Target, a protein tyrosine phosphatase from Eubacterium: MIDVHSHILPKIDDGSKSVEMSIEMMKQSYAQGIDTMIATPHFYISHIDVEHFVKRRQNAYDTLVEAIDGMTDMPKLNLGAEVLFFNGISVFDDLEKLTVNNNGEYLLLEMPFSKWNDKILREVESLMYDRKLKVIIAHIERFIDFQKGTNYINELLSLGPLVQMNGEYINGFFTKSKALSMIKDGKVHLLGSDCHNLDKRCPNLGKAFNIIEKKLGQDFVDKINKIGYDIIYSGLSV

Starting minibinder, 76 residues: GARERRRRELNREQARNVGAFTAEEAAIAEKYRRLIKKAGGDKGDDLLIEFFEVRAAAYDPYDPRNRKIRRALDAL

Computed backbone of the complex, before any changes:
Amino acid sequence: MIDVHSHILPKIDDGSKSVEMSIEMMKQSYAQGIDTMIATPHFYISHIDVEHFVKRRQNAYDTLVEAIDGMTDMPKLNLGAEVLFFNGISVFDDLEKLTVNNNGEYLLLEMPFSKWNDKILREVESLMYDRKLKVIIAHIERFIDFQKGTNYINELLSLGPLVQMNGEYINGFFTKSKALSMIKDGKVHLLGSDCHNLDKRCPNLGKAFNIIEKKLGQDFVDKINKIGYDIIYSGLSV
Amino acid sequence: GARERRRRELNREQARNVGAFTAEEAAIAEKYRRLIKKAGGDKGDDLLIEFFEVRAAAYDPYDPRNRKIRRALDAL
Repeated sequence: MIDVHSHILPKIDDGSKSVEMSIEMMKQSYAQGIDTMIATPHFYISHIDVEHFVKRRQNAYDTLVEAIDGMTDMPKLNLGAEVLFFNGISVFDDLEKLTVNNNGEYLLLEMPFSKWNDKILREVESLMYDRKLKVIIAHIERFIDFQKGTNYINELLSLGPLVQMNGEYINGFFTKSKALSMIKDGKVHLLGSDCHNLDKRCPNLGKAFNIIEKKLGQDFVDKINKIGYDIIYSGLSV
Repeated sequence: GARERRRRELNREQARNVGAFTAEEAAIAEKYRRLIKKAGGDKGDDLLIEFFEVRAAAYDPYDPRNRKIRRALDAL
């Protein structure tokens, strides 16, 4: 299974605090059946430029890969970014460096934690259809309450982005029914742990995938993982 | 050419006007933006991490204040 959203790189954001913590997070993920992970550290254009972000990300990656060299039973590690929406993102030149494995194709986008507006949705539309990016909406469930009384969630979904849901929303006692309804209705394409530590924001997708399998069936699990693996392997053909 | 490059530069400057922040968050975000830029290097990177931690505490569903409020609302 694949985790497309995680904060496992050491000492880069509010996620992992050390190489040792990163290793343990990867081991817990693997023990849960995750064989592939995308590390998606936070990128805020207002606080760091792309060149400095890429350098920090590469240094953290190199440190972690060196420490895990020769270890078995570890997820395959991939690099991306959790890009916070900003005004002008649709015309920003350096977006390729923020895509998964620098592939110029898949971008994990964190929408504003506020009520959206038409300008924001037009920029997302432009990312998808002018820049021809496969936009992945990070943790869609976290924005639902912000858009209450509006049609902005449905307008966003109508653009046809990929939608990522956090394992927590599926695992949560009060949120499980809503999470499963959204998955059953085809509104969710991908899962991410959004893991940051070994405590309250720990690796959690094993339980999430098991709940989907038991409640909705293996076909839903297979579809989610097929879309997830295509992010990494879509350019590979026979 | 040069005109298109200048338009891209102006657009990048506008991109630093982050529409993703509330008014209160914008003040904190601007403070950290200045501190990070002034410090640079490893100290600037440490301040960036600190900013992410401060922002995460405001939206973290596991912050005790947020979780207590959320549970009370969910119980209604």

The binder lays two helices across a site made mostly of loops. There the target offers an acidic stretch at Asp13 and Asp14, the rings of His42, Tyr44, His47 and Phe113, and positive charges at Lys17 and Arg56. All structures here are predicted, and every effect on binding is computed from them rather than measured. Each design is built on, and compared with, the reference: the best sequence so far.

## Design 1

F52L+R55P changes helix 2 of the binder, where Phe52 packs against target Asp13, Asp14, His42 and Tyr44, and Arg55 touches and hydrogen-bonds to Tyr44. Computed binding goes down sharply, and no reliable complex emerges. Leucine covers less surface and proline disrupts helices, so either swap could be responsible.

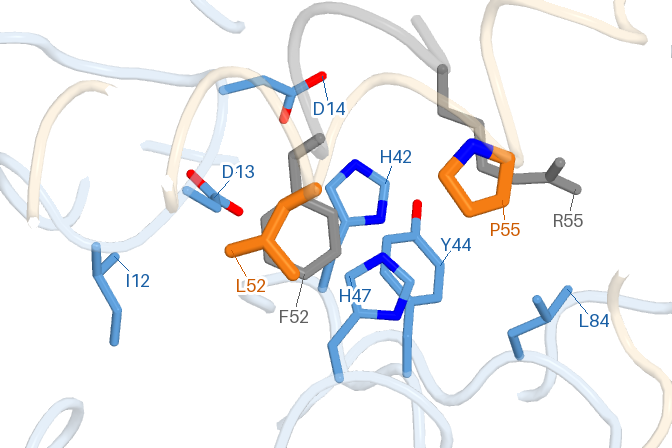
F52L+R55P near target Asp13, Asp14, His42 and Tyr44, with old side chains gray, new ones orange and target residues blue. The close-ups each come from a single predicted structure, whose polar contacts are dashed; the description keeps to bonds found in a majority of the models.

## Design 2

In Y32S+F51H, binder Tyr32 only grazes target His47, while Phe51 rests against Tyr44 and His47. This is expected to be a much weaker binder. Its placement is too uncertain to read contacts from, though losing two large, largely nonpolar rings is a plausible cause.

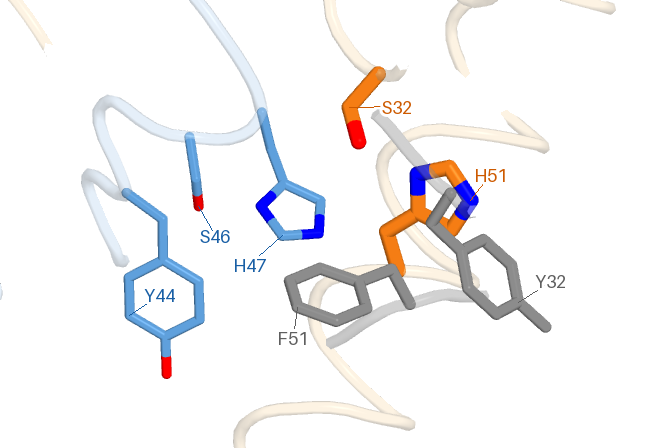
Y32S+F51H beside target Tyr44, Ser46 and His47.

## Design 3

F52S alone removes the ring that lies against target Asp13, Asp14, His42 and Tyr44. Computed binding goes down. Serine keeps Asp13 and hydrogen-bonds to Asp14, but no longer reaches His42 or Tyr44. The new polar bonds apparently cannot make up for the lost aromatic packing.

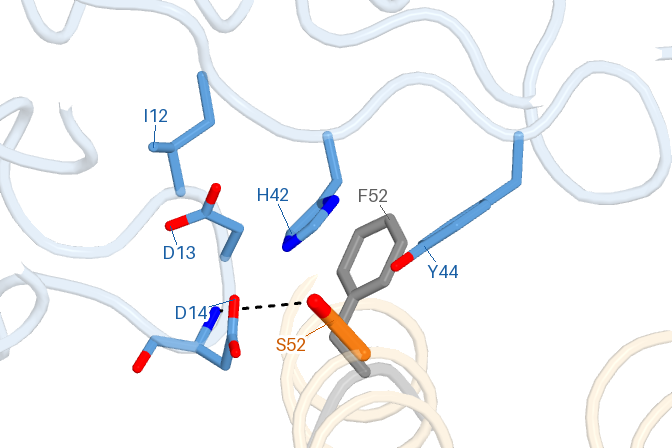
F52S with target Asp13, Asp14, His42 and Tyr44.

## Design 4

A20N enlarges a helix 1 residue that touches target Leu84 and Pro112. Predicted binding stays about level, so the reference stands. The binder shifts, leaving Asn20 just brushing Phe85 and Phe86, which suggests that the alanine's contacts matter little.

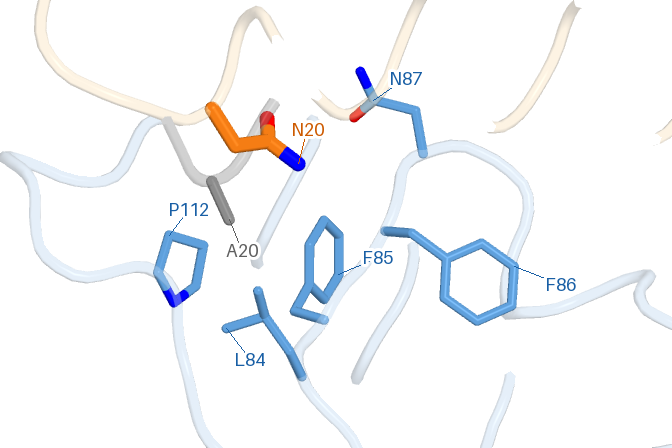
A20N among target Leu84, Phe85, Phe86, Asn87 and Pro112.

## Design 5

F51E+F52G replaces the neighboring rings that together cover target Tyr44, His47, His42, Asp13 and Asp14. A far weaker binder is expected, and the prediction finds no convincing placement. The pair probably strips too much packing surface, and glycine may also loosen the helix.

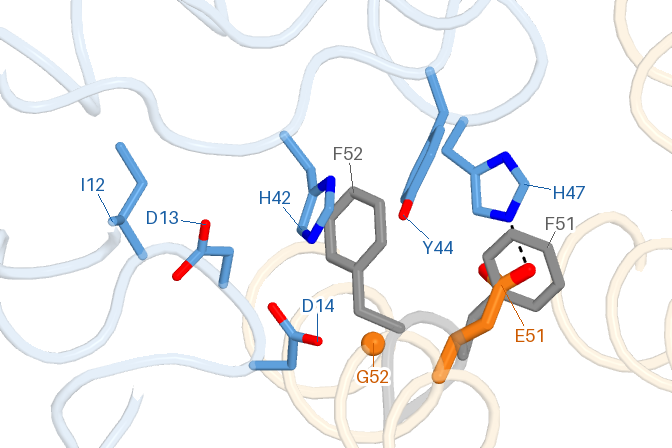
F51E+F52G facing target Asp13, Asp14, His42, Tyr44 and His47.

## Design 6

V18S+F52Y alters Val18, which scarcely reaches target Phe86, and adds a hydroxyl to the ring lying against Asp13, Asp14, His42 and Tyr44. Computed binding goes up, and this becomes the reference. Tyr52 keeps the ring's contacts and adds a hydrogen bond to the backbone of target His42. Ser18 packs against Phe86 and makes a backbone-to-backbone bond with Asn87. Tyrosine seems well suited to a spot that is both aromatic and polar, but either swap may supply the gain.

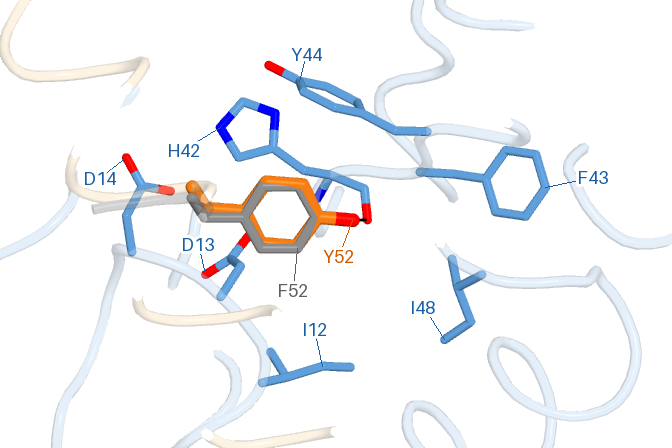
F52Y with target Asp13, Asp14, His42, Phe43 and Tyr44.

## Design 7

K43E+R70Q removes two positive charges from helix 2, neither in lasting contact with the target. Computed binding hardly moves, and the reference is kept. The new side chains also stay clear of the target, which probably explains the indifference.

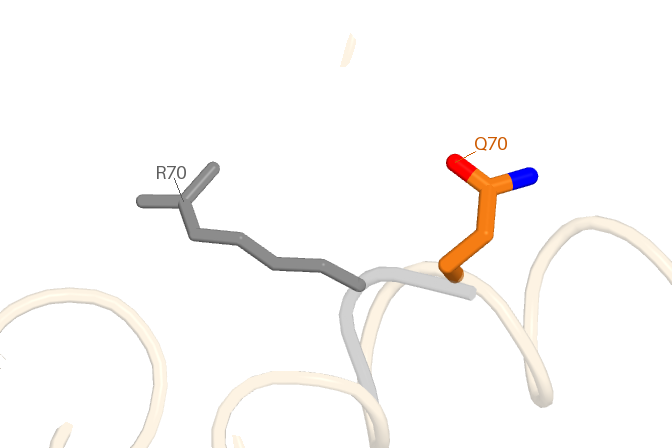
R70Q, with the old binder laid onto the new pose and no target residue near enough to draw.

## Design 8

I36L+D45E makes two conservative swaps. Binder Ile36 touches target His47, and Asp45 hydrogen-bonds to His52 and forms a salt bridge with Arg56. Computed binding goes down steeply, with no trustworthy complex to inspect. This end of the interface may be sensitive to side-chain shape, though the two effects cannot be separated here.

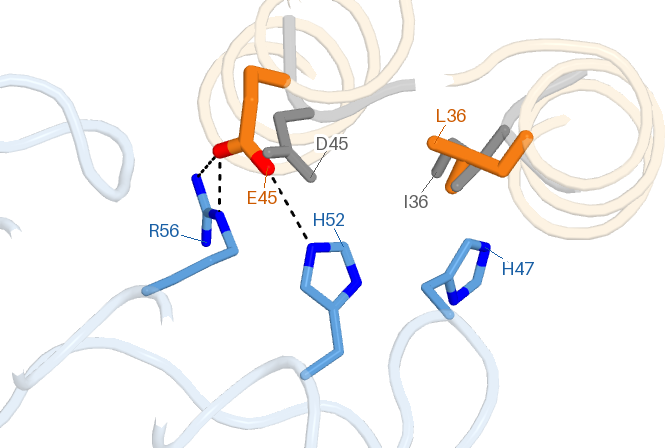
I36L+D45E near target His47, His52 and Arg56.

## Design 9

F51H+Y62R changes Phe51, against target Tyr44 and His47, and Tyr62, which touches Glu168. The result is expected to be a much weaker binder. His51 keeps both partners and even hydrogen-bonds to His47, while Arg62 finds no lasting partner despite the acid nearby. The cost could come from a more polar ring at 51, the lost contact at 62, or both.

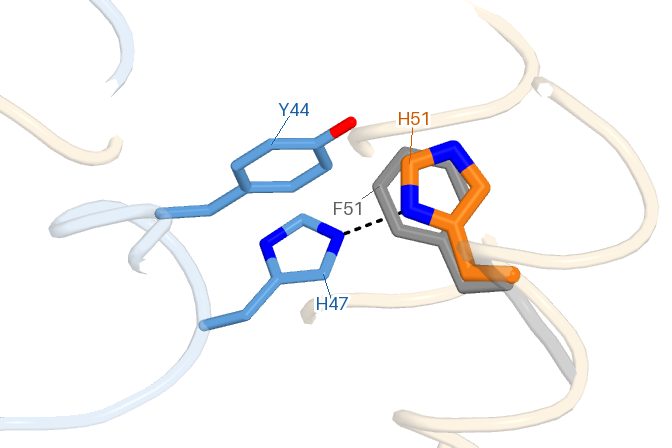
F51H against target Tyr44 and His47.

## Design 10

E25D shortens a helix 1 side chain with no regular target contact. Computed binding goes down. Asp25 makes no contact either, but binder Ser18 loses its bond to Asn87 and Phe21 leaves His47. Aspartate favors helices less than glutamate does, so the effect may be indirect.

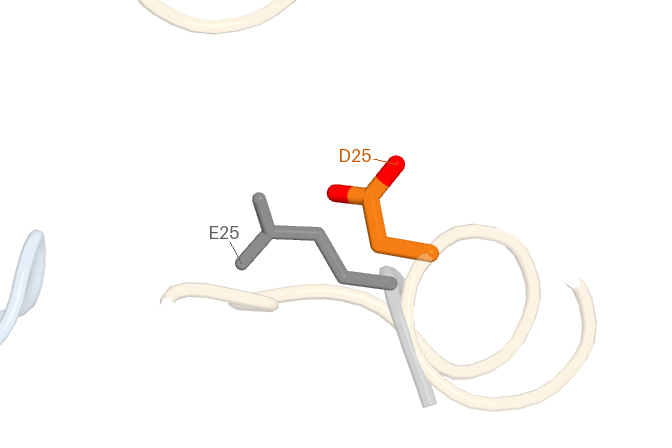
E25D, with no target residue close enough to show.

## Design 11

R70Q, now on its own, again changes an arginine that stands away from the target. Predicted binding is essentially unchanged, and the swap is not kept. Gln70 stays out of contact, and a new hydrogen bond from binder Tyr62 to target Glu168 brings no evident benefit.

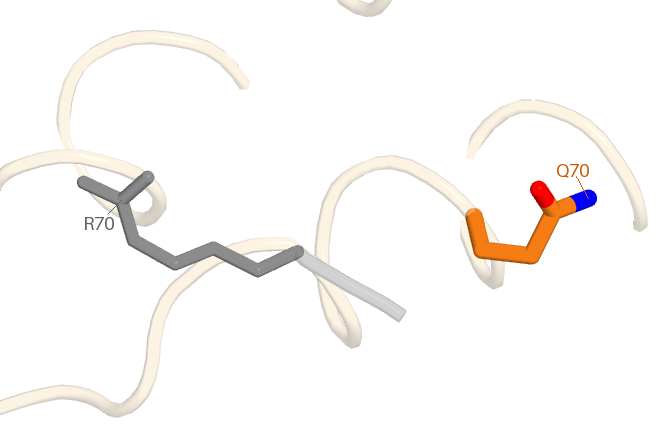
R70Q, with the old binder overlaid on the new pose and no target residue in drawing range.

## Design 12

P64A replaces a helix 2 proline that has no persistent contact with the target. Computed binding goes up by a large margin, making this the reference.

Ala64 does not engage the target either, but the binder settles into a different position. Its Asn11 and Gln14 now hydrogen-bond to target Lys148, and Gln14 packs against Asp145. Helix 1 gives up contacts with Leu84, Asn87 and His47, and binder Phe21 now lies on Phe113 and Phe146. Removing the proline's backbone constraint plausibly lets the binder fit this side of the site.

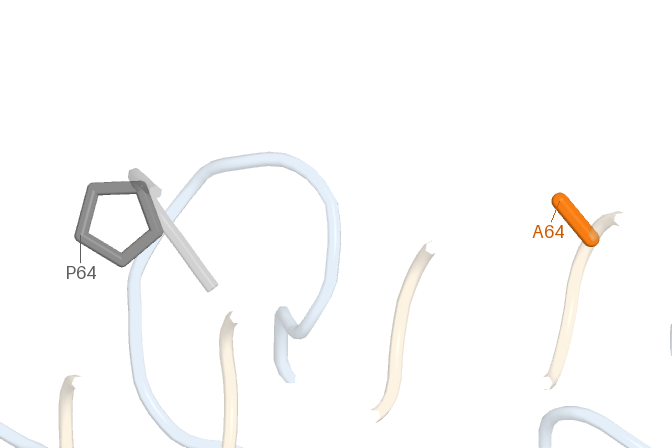
P64A, with the old binder superposed on the new pose and no target residue close enough to draw.

## Design 13

D45E alone lengthens the acid that pairs with target Arg56 and hydrogen-bonds to His52. Computed binding holds steady, and Asp45 stays. Glutamate keeps the salt bridge but drops the His52 bond, so charge seems to matter more than length. This casts suspicion on I36L in design 8, although the reference has changed since then.

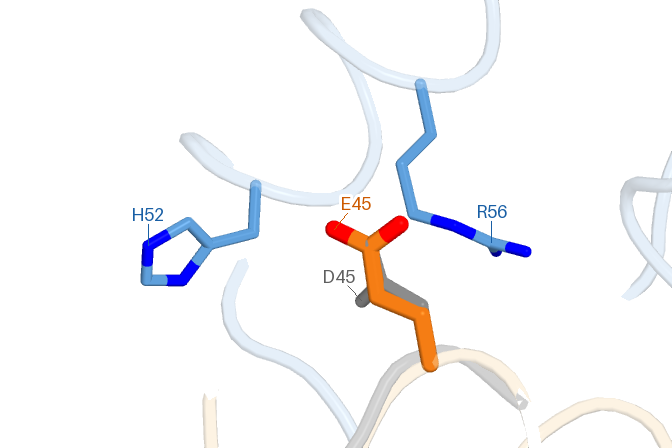
D45E with target His52 and Arg56.

## Design 14

R55L replaces an arginine that hydrogen-bonds to target Tyr44 and packs against both Tyr44 and Phe113. A much weaker binder is expected. Leucine retains only the Tyr44 packing, and the binder slips back toward Leu84 and Asn87, losing the helix 1 contacts with Asp145 and Lys148. Arginine's reach and polar tip probably help hold the newer position.

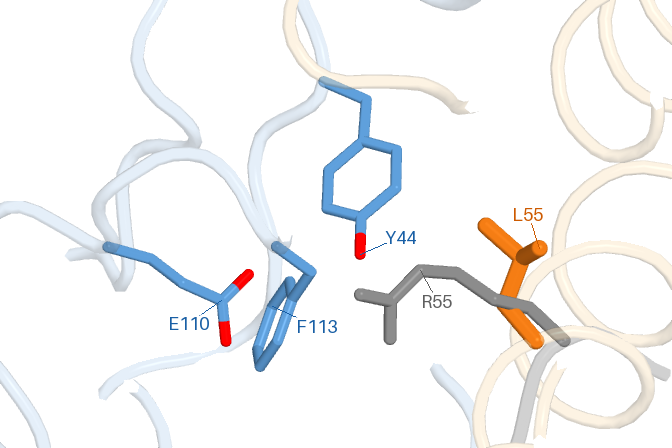
R55L near target Tyr44, Glu110 and Phe113.

## Design 15

F21H+L73F changes Phe21, which lies on target Phe113 and Phe146, and Leu73, which just skims Lys148. Computed binding goes down a long way. His21 bonds to the Phe113 backbone and touches Ser114 but leaves Phe146, while Phe73 makes no lasting contact. The binder moves, and Asn11 and Gln14 lose their partners. Lost hydrophobic packing at 21 is a likely cause, though L73F may contribute.

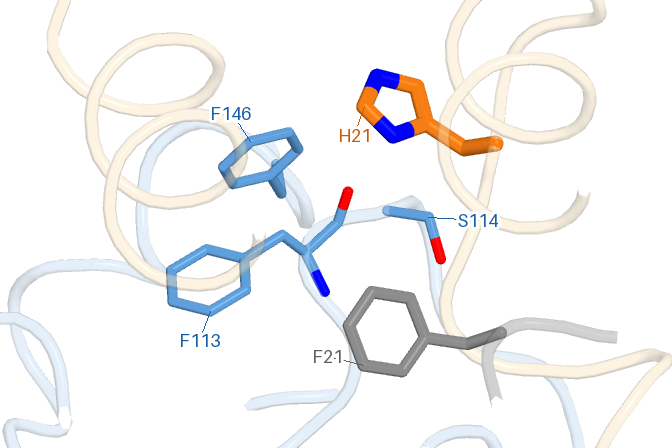
F21H near target Phe113, Ser114 and Phe146, with the old binder laid onto the new pose.

## Design 16

F21E puts an acid in place of that same ring on target Phe113 and Phe146. This is expected to be a far weaker binder. Glu21 touches only Ser114, the binder shifts, and helix 1 again lets go of Asp145 and Lys148. A charge appears poorly suited to this hydrophobic patch.

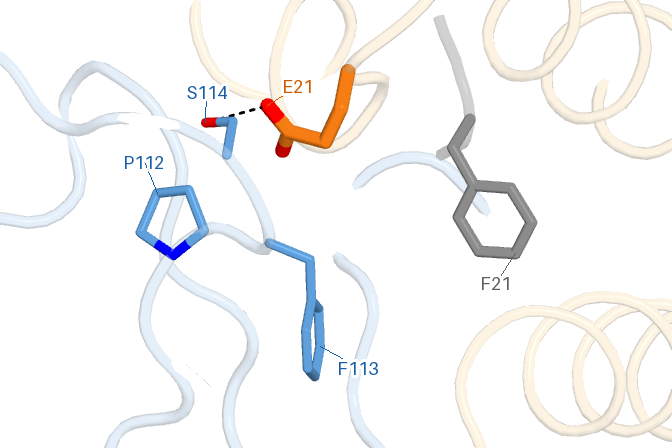
F21E by target Pro112, Phe113 and Ser114, with the old binder overlaid on the new pose.

## Design 17

S18N+F21L changes two residues resting on target Phe146, with Phe21 also touching Phe113. Computed binding is about the same, so neither swap is adopted. Both new residues pack against Phe146, Asn18 bonds to the Asp145 backbone, and binder Arg55 gains a salt bridge with Glu110. A nonpolar side chain may be enough at 21, although the added bonds could mask a loss.

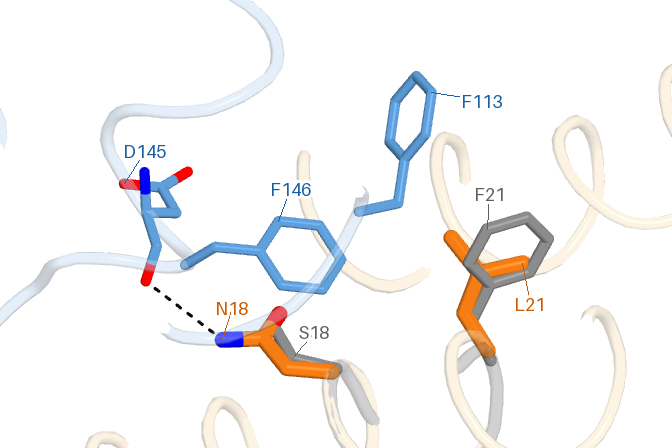
S18N+F21L with target Phe113, Asp145 and Phe146.

## Design 18

E53D+N66S shortens two helix 2 residues. Glu53 touches target Asp14 and forms a salt bridge with Lys17, while Asn66 touches and hydrogen-bonds to Asp145. Predicted binding shows little change, and the reference remains. Binder Asn11 and Gln14 lose their bonds to Lys148, and Gln14 gains one to Asp145. Asp53 keeps the salt bridge and Ser66 the hydrogen bond, which probably accounts for the tolerance.

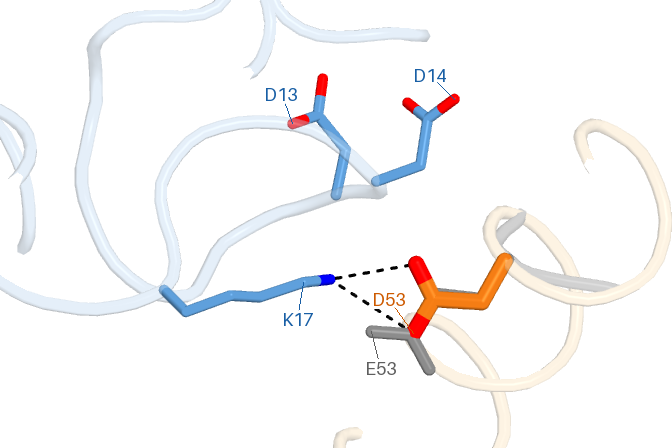
E53D beside target Asp13, Asp14 and Lys17.

## The best design and what the target favors

Design 12 is the best overall, carrying V18S+F52Y+P64A. It has a confidently modelled interface and is expected to be a much stronger binder than the start.

Final sequence: GARERRRRELNREQARNSGAFTAEEAAIAEKYRRLIKKAGGDKGDDLLIEFYEVRAAAYDPYDARNRKIRRALDAL

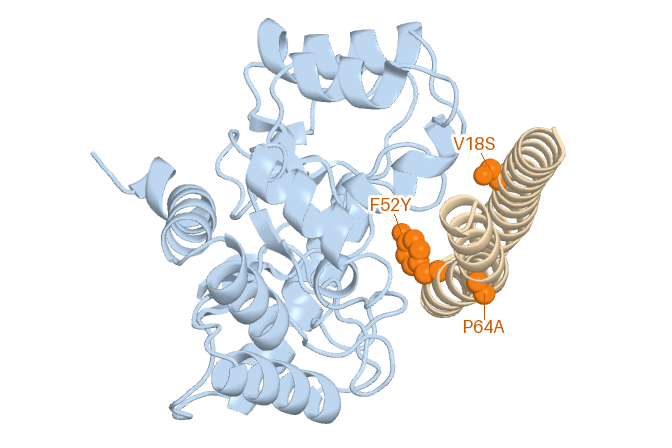
The whole final complex, with the target pale blue, the binder pale orange and the changed side chains as orange spheres.

The predictions favor an aromatic center on helix 2. Binder position 52 suits a large ring against target Asp13, Asp14, His42 and Tyr44, with tyrosine also bonding to the backbone. Phenylalanine is the safest choice at 51, against Tyr44 and His47, though it was only changed alongside other swaps. Position 55 favors arginine, reaching Tyr44 and Phe113.

Around that center, the models favor a hydrophobic residue at 21 for target Phe146, and acids of either length at 45 and 53 for Arg56 and Lys17. Polar side chains at 14 and 66 meet Asp145, while individual bonds to Lys148 appear dispensable. Away from the interface, alanine is preferred to proline at 64 and glutamate to aspartate at 25.

The predictions argue against shrinking 52, shortening 55 to leucine, or putting a charged or polar residue at 21. Above all, they discourage trading packing against the target's rings for an extra hydrogen bond.